# Minibinder designs against ribosome-binding factor A

The target was ribosome-binding factor A from Gammaproteobacteria.

Target sequence: MQGVDRTRRVAQAIAEELPAALREVKDPRVTGLITIHGVTVSRDLGVAKVRFDVLGGADTAAAVAGLHHAAGFLRSRLATALRLRRMPELRFELDPPSRIEDLLRRIGAEGGAA

Starting binder: MERNIYLYDDDGNPQSVRVTFEDDQIYIILYDEDGILLSSTFFKAKPEAFEKTFERVVRELRKEGIEILELQ

The two are predicted to dock like this:
């Protein structure tokens, strides 16, 4: 359980700001239907893995390439917006959620409606 | 506020789910056996919703047939 609070907070902050940063990417391969499935941050805060999917029929290979191309811009934009002492490198990964991840995400998307 | 669920994923690997309340938000975080964060979701909530959310997470995991090892 060590180090989990900081990685959680950094991952949350990145996930919250990333949509706004993505809107600023000029690469036409990065279109408006990118869904962020989760952000994971390594224990040393060196790498943030951004798991995503593309909705609405956009070319997934193109989206991966465009996000990879834009990663440096996005990292700099997030570092400025979040004022993080150590800003992780962004790694974008097209990854459908596991069954457990999908279940937890659905609960979160419903906003705790019980 | 913090509760934890220890489980096996579909491949038999240990994982854990941590449900926490902080700053008017509930966090539901999935970790692998080495403590690497695999998934994080969060939403605004009042503290009163914490226990119901935890119970729902447990209930939904069981409904899907996930093998739960321990609740803390």

All structures and effects described here were computed, and none was measured by experiment.

## G35->F + F42->L

Binder G35, in a loop, and F42, on strand 4, had no stable contact with the target. With both replaced, the design was predicted to bind about as well as the starting binder, which remained the parent. The pose shifted and binder T41 met target G108, but neither new side chain found a partner.

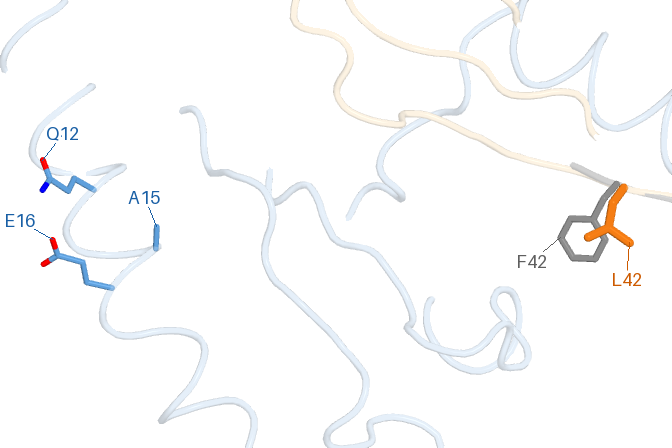
F42->L near target Q12, A15 and E16, with the old side chain in gray, the new one in orange and the target's residues in blue. Only one of the repeated predictions is pictured each time, with dashes for its possible hydrogen bonds; the text goes by what most predictions agree on, which may be fewer bonds.

## E2->D + L30->Y

Binder E2, on strand 1, made no lasting target contact, while L30, on strand 3, lay against target I100, E101 and L104. The score did not separate this design from the parent, and it was set aside. Although the pose moved, D2 stayed unengaged and Y30 touched the same residues as the leucine, so the ring apparently added little.

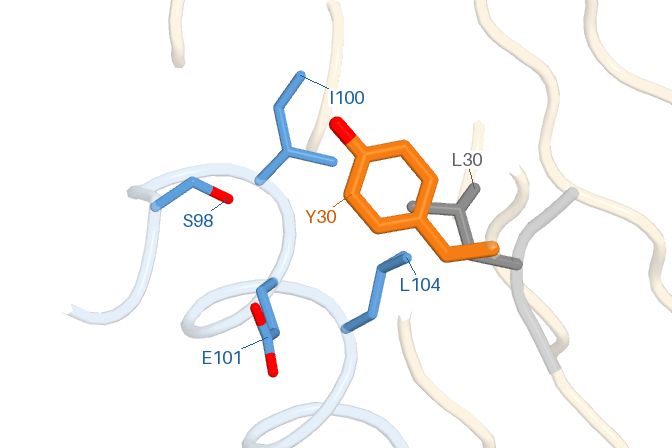
L30->Y with target S98, I100, E101 and L104.

## I36->F

The binder's loop residue I36 had no consistent partner on the target. Phenylalanine left the modelled interface essentially unchanged and was not adopted. In this pose the larger side chain found no steady contact either.

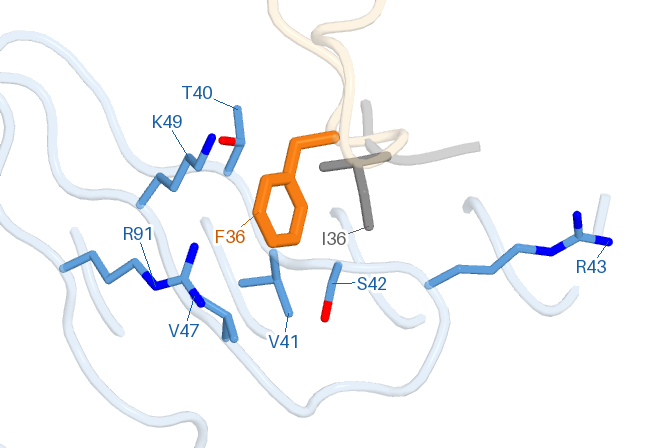
I36->F with target T40, V41, S42, R43, V47, K49 and R91.

## E22->N

Binder E22, on strand 2, did not engage the target. Predicted binding stayed level when its charge was removed, so the parent stood. N22 was likewise unengaged, and a new contact between binder L61 and target I100 brought no evident benefit.

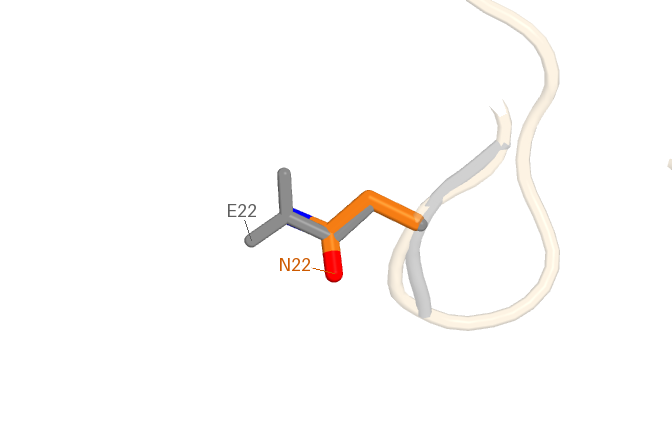
E22->N, with the old binder overlaid on the new pose and no target residue near enough to draw.

## Q25->Y + S40->A

Neither binder Q25, on strand 3, nor S40, on strand 4, held a stable target contact. The modelled interface improved greatly, and this design became the parent.

The binder settled into a different pose. Y25 lay against target R23, and A40 formed a backbone-to-backbone hydrogen bond with target I36, as paired strands do. Binder Y27 and Y31 gained hydrogen bonds to target R23 and E16, respectively, while binder I28 left target I107 and L30 left target E101. Engaging both the target's strand and its E16–R23 helix probably explained the gain, though neither change was tested alone.

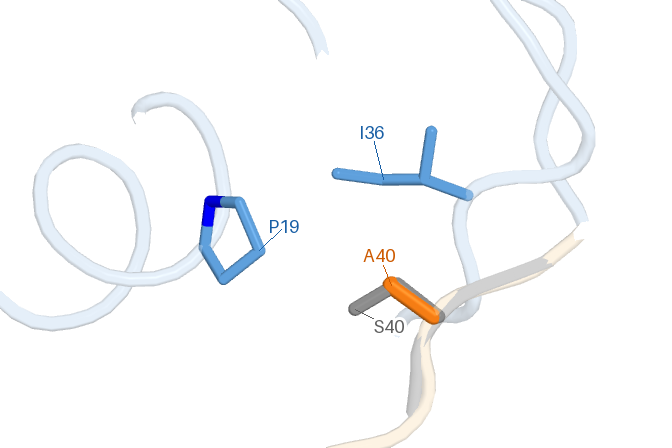
S40->A with target P19 and I36, the old binder overlaid on the new pose.

## F42->A

In the new pose, binder F42 rested on target P19, L22 and R23. The alanine design was predicted to bind worse and was dropped. A42 only grazed target L33, and binder T41 lost target R105. A methyl group presumably could not cover the nonpolar patch under the ring, a role that position 42 had lacked in the starting pose.

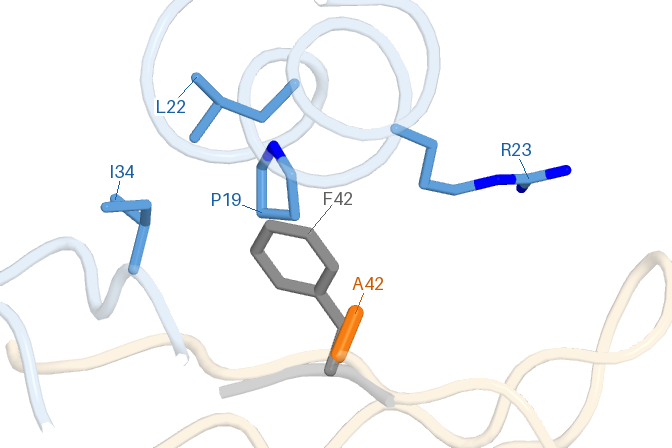
F42->A with target P19, L22, R23 and I34.

## D23->W + A40->Y

Binder D23, in a loop, brushed target R23, and A40 made the backbone bond to target I36. This pair was far inferior by the score, leaving the parent in place.

W23 had no stable contact, and Y40 touched target A15 but lacked the backbone bond. Binder Y31 also lost target E16, and L37 lost its backbone bond to target Q12. A bulky ring at 40 may have pushed the strands apart, although the tryptophan could have contributed.

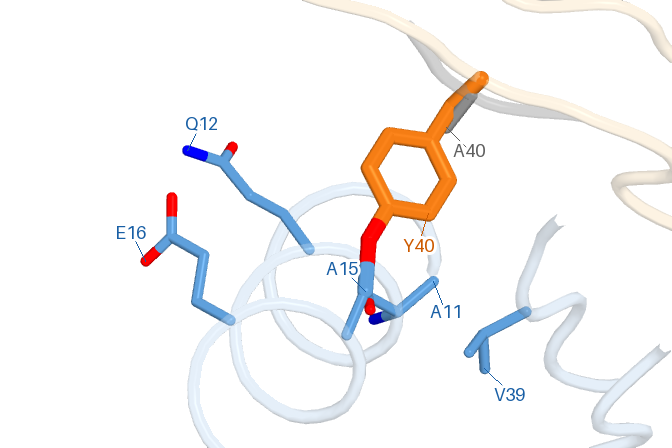
A40->Y with target A11, Q12, A15, E16 and V39, the old binder overlaid on the new pose.

## I36->F

In the current parent, binder I36 made glancing contact with target Q12. This time phenylalanine was predicted to bind better, and it was carried forward. F36 packed against target A11 and Q12, and binder T41 gained target T35. The same change had been neutral earlier, which suggested that the ring helped only once the pose put a surface within its reach.

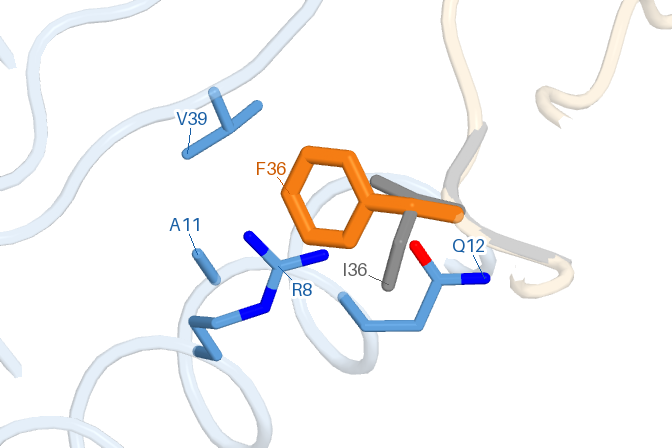
I36->F with target R8, A11, Q12 and V39.

## L37->M

The binder's loop residue L37 made a backbone hydrogen bond to target Q12 and lay against target A15 and E16. With methionine the modelled interface deteriorated, so leucine stayed. M37 kept the bond and A15 but touched target I36 instead of E16, and binder Y31 lost its hold on E16 too. Branched leucine may have supported this corner better than a flexible chain.

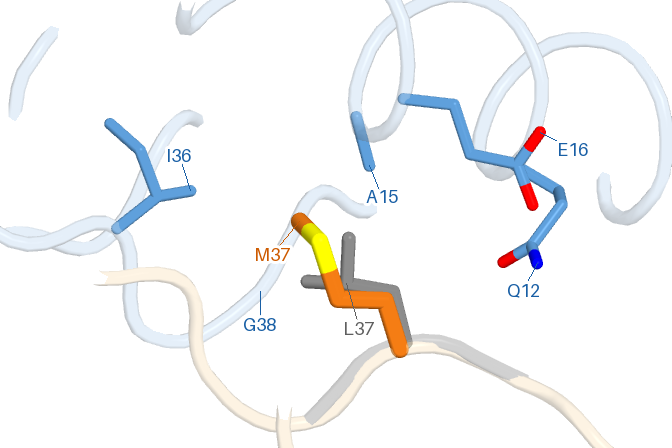
L37->M with target Q12, A15, E16, I36 and G38.

## Y25->F + Y31->F

On binder strand 3, Y25 lay against target R23, while Y31 both packed against target E16 and hydrogen-bonded to it. Removing both hydroxyls gave a design predicted to bind much worse, and it was discarded.

F25 still covered R23, but F31 only skimmed target Q12 and E16. A new hydrogen bond from binder T41 to target T35 did not compensate. The lost bond to E16 was the likeliest cause, though the two changes were not separated.

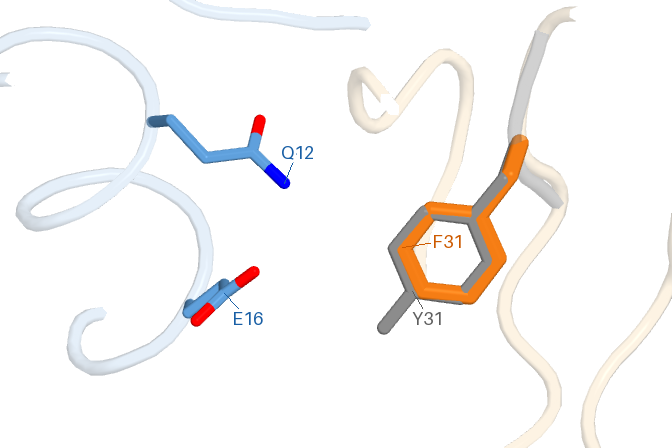
Y31->F with target Q12 and E16.

## L30->R

By now binder L30 touched only target I100. Arginine proved superior by the score and joined the parent. R30 kept that packing and added a salt bridge to target E101. Its long aliphatic stem and charged tip probably suited a site where a hydrophobic residue adjoins an acidic one.

Elsewhere, binder F36, A40 and K52 gained packing with target R8, I36 and A113, respectively, while a few contacts lapsed, including binder V17 with target L104.

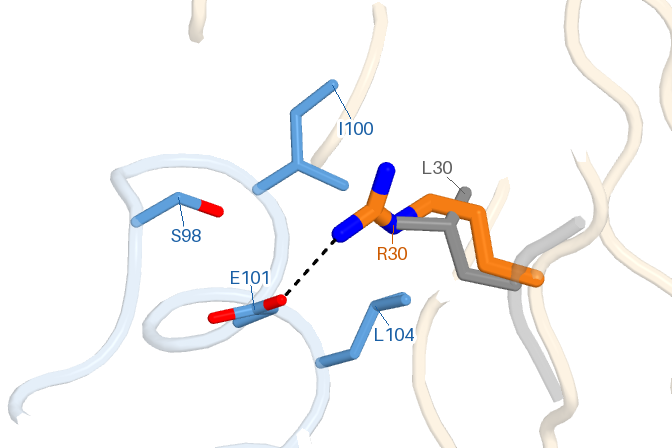
L30->R with target S98, I100, E101 and L104.

## D9->M

Binder D9, on strand 1, lay at the fringe of target I100. Methionine made no appreciable difference to predicted binding and was not retained. M9 and binder L61 both packed against I100, but binder K52 and T53 lost their contacts with the target's tail at G112 and A113. The gains and losses may have cancelled.

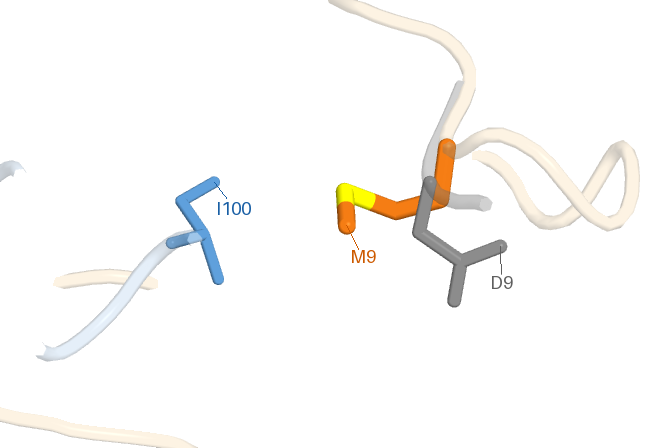
D9->M with target I100.

## T41->E

Binder T41, on strand 4, touched target T35 and R105. The glutamate design was inferior by the score, and threonine remained.

E41 packed against target L104 and R105 and hydrogen-bonded to the backbone of target R105 and G108. However, it left T35, and binder K52 and T53 came away from the tail. Burying a charge may have cost more than the new bonds returned, but the contacts alone did not settle the reason.

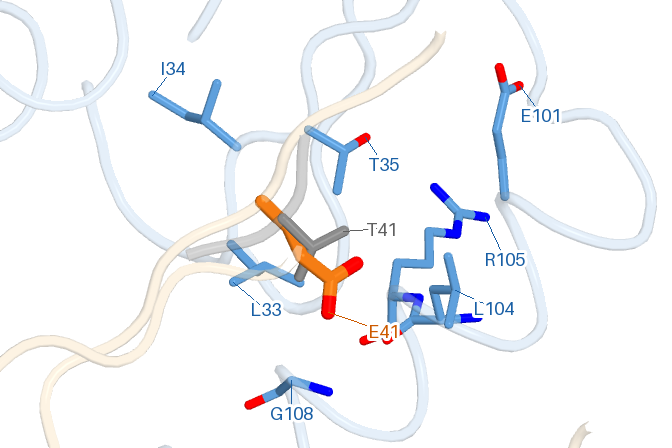
T41->E with target L33, I34, T35, E101, L104, R105 and G108.

## E60->R + E64->M

On the binder's helix, E60 lay against target L103 and I107. E64 touched L103 and held target R99 through a salt bridge and a backbone hydrogen bond. The modelled interface neither improved nor deteriorated, and both glutamates stayed.

R60 kept the packing and formed a salt bridge to target E110. M64 gave up the bridge to R99 but kept the backbone bond and packed against R99 and L103. One ion pair had seemingly been traded for another, with some tail contacts also lost.

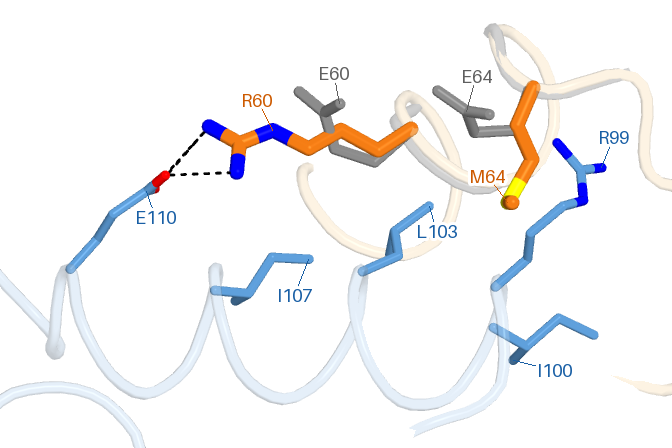
E60->R and E64->M with target R99, I100, L103, I107 and E110.

## R30->N + L37->S

Binder R30 packed against target I100 and paired with target E101, while L37 touched target A15 and made its backbone bond to target Q12. Predicted binding was far worse with the two small polar residues, and neither was kept.

N30 touched only target L104, and S37 hardly reached Q12 or A15. The hydrogen bond from binder Y31 to target E16 also disappeared. Two separate anchors had apparently been weakened, so the loss could not be assigned to one change.

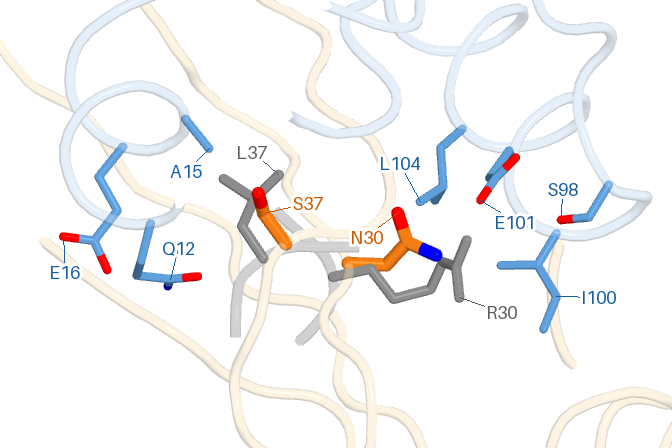
R30->N and L37->S with target Q12, A15, E16, S98, I100, E101 and L104.

## R30->H

Here binder R30, the partner of target I100 and E101, was changed alone. The modelled interface deteriorated sharply, and the parent kept arginine.

H30 packed against target I100 and L104 without a salt bridge, and binder K52 and T53 lost the tail. Histidine is shorter and mostly uncharged, so it was probably a poor partner for E101. Leucine had also lacked the bridge, at a smaller cost, so the polar ring may have fitted the hydrophobic patch badly as well.

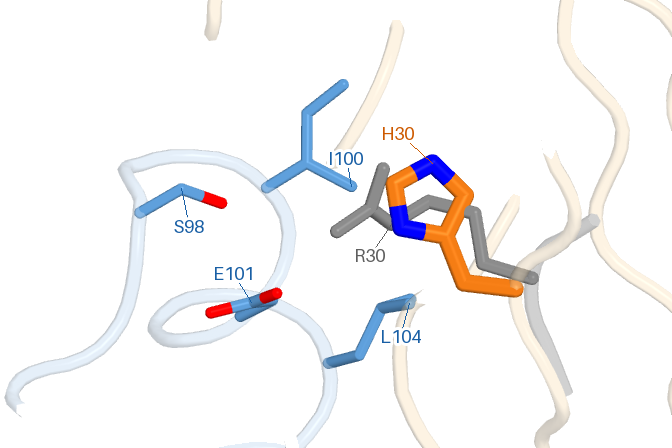
R30->H with target S98, I100, E101 and L104.

## A49->V + E60->N

Both positions lay on the binder's helix, where A49 grazed target A113 and E60 rested on target L103 and I107. The design was predicted to bind worse and went no further.

V49 had no lasting contact, N60 scarcely reached L103 or I107, and several tail contacts were lost. Since glutamate and arginine had both covered this patch, side-chain length may have mattered more than charge at 60, though an effect of the valine could not be excluded.

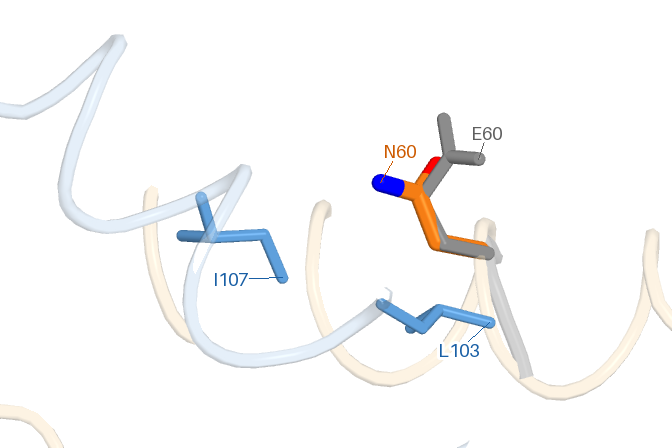
E60->N with target L103 and I107.

## V57->F

Binder V57, also on the helix, packed against target I107. By the score, phenylalanine was inferior, so valine was retained. F57 reached target L103 and L104 as well as I107, but binder A40 lost its packing with target I36, F43 left target G112, and T41 changed partners. The large ring may have acted as a wedge, adding local contact while disturbing the fit of strand 4.

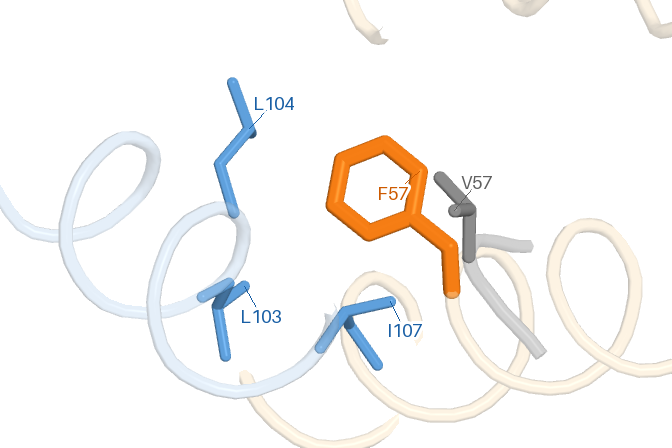
V57->F with target L103, L104 and I107.

## R56->N

On the binder's helix, R56 packed against target I107, formed a salt bridge with target E110 and hydrogen-bonded to the backbone of target G112. Asparagine made the modelled interface deteriorate and was rejected. N56 only brushed I107, and binder K52 and T53 lost target A113. The short, neutral side chain presumably lacked the reach and charge to hold this end of the target.

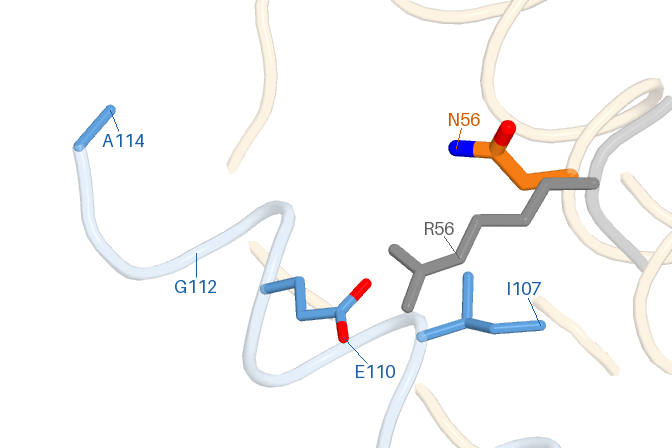
R56->N with target I107, E110, G112 and A114.

## The resulting design and the target's preferences

The best design carried Q25->Y + L30->R + I36->F + S40->A. It was predicted to bind far better than the starting binder, and its modelled interface was a confident one.

Final binder: MERNIYLYDDDGNPQSVRVTFEDDYIYIIRYDEDGFLLSATFFKAKPEAFEKTFERVVRELRKEGIEILELQ

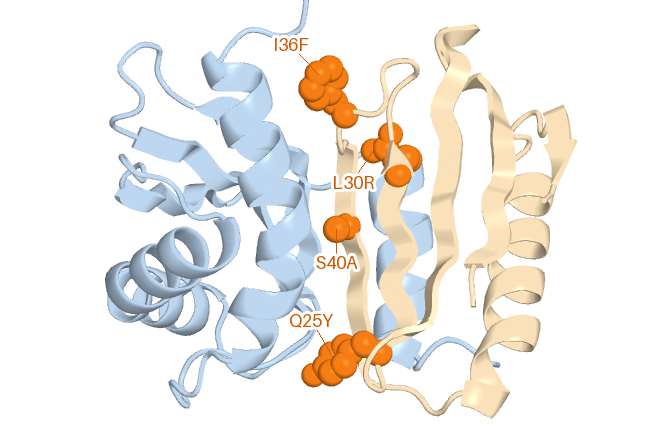
The whole final complex, with the target in pale blue, the binder in pale orange and side chains that differ from the start as orange spheres.

Along the target's R8–R23 stretch, the predictions favored mostly aromatic binder residues: F36 against target R8 and Q12, F42 over target P19, L22 and R23, and Y25 and Y27 beside R23. They also favored a tyrosine at binder 31 to hydrogen-bond with target E16, and leucine at 37 against target A15. Backbone pairing with target I36 was seen with a small alanine at binder 40, next to a threonine at 41.

On the target's R99–E110 helix, the predictions favored long side chains that combined packing with a matching charge. Binder R30 served target I100 and E101, and R56 served target I107 and E110. Binder D10 and E64 paired with target R99, although the charges at 60 and 64 could be replaced together when the side chains stayed long. A compact valine suited binder 57.

The predictions disfavored shortening binder 30, 42 or 56, methionine at 37, glutamate at 41 and a large ring at 57. On the evidence of paired changes only, they also argued against bulk at 40, losing the hydroxyl at 31 and short side chains at 37 or 60. Extra contacts tended not to help when established ones were lost in exchange.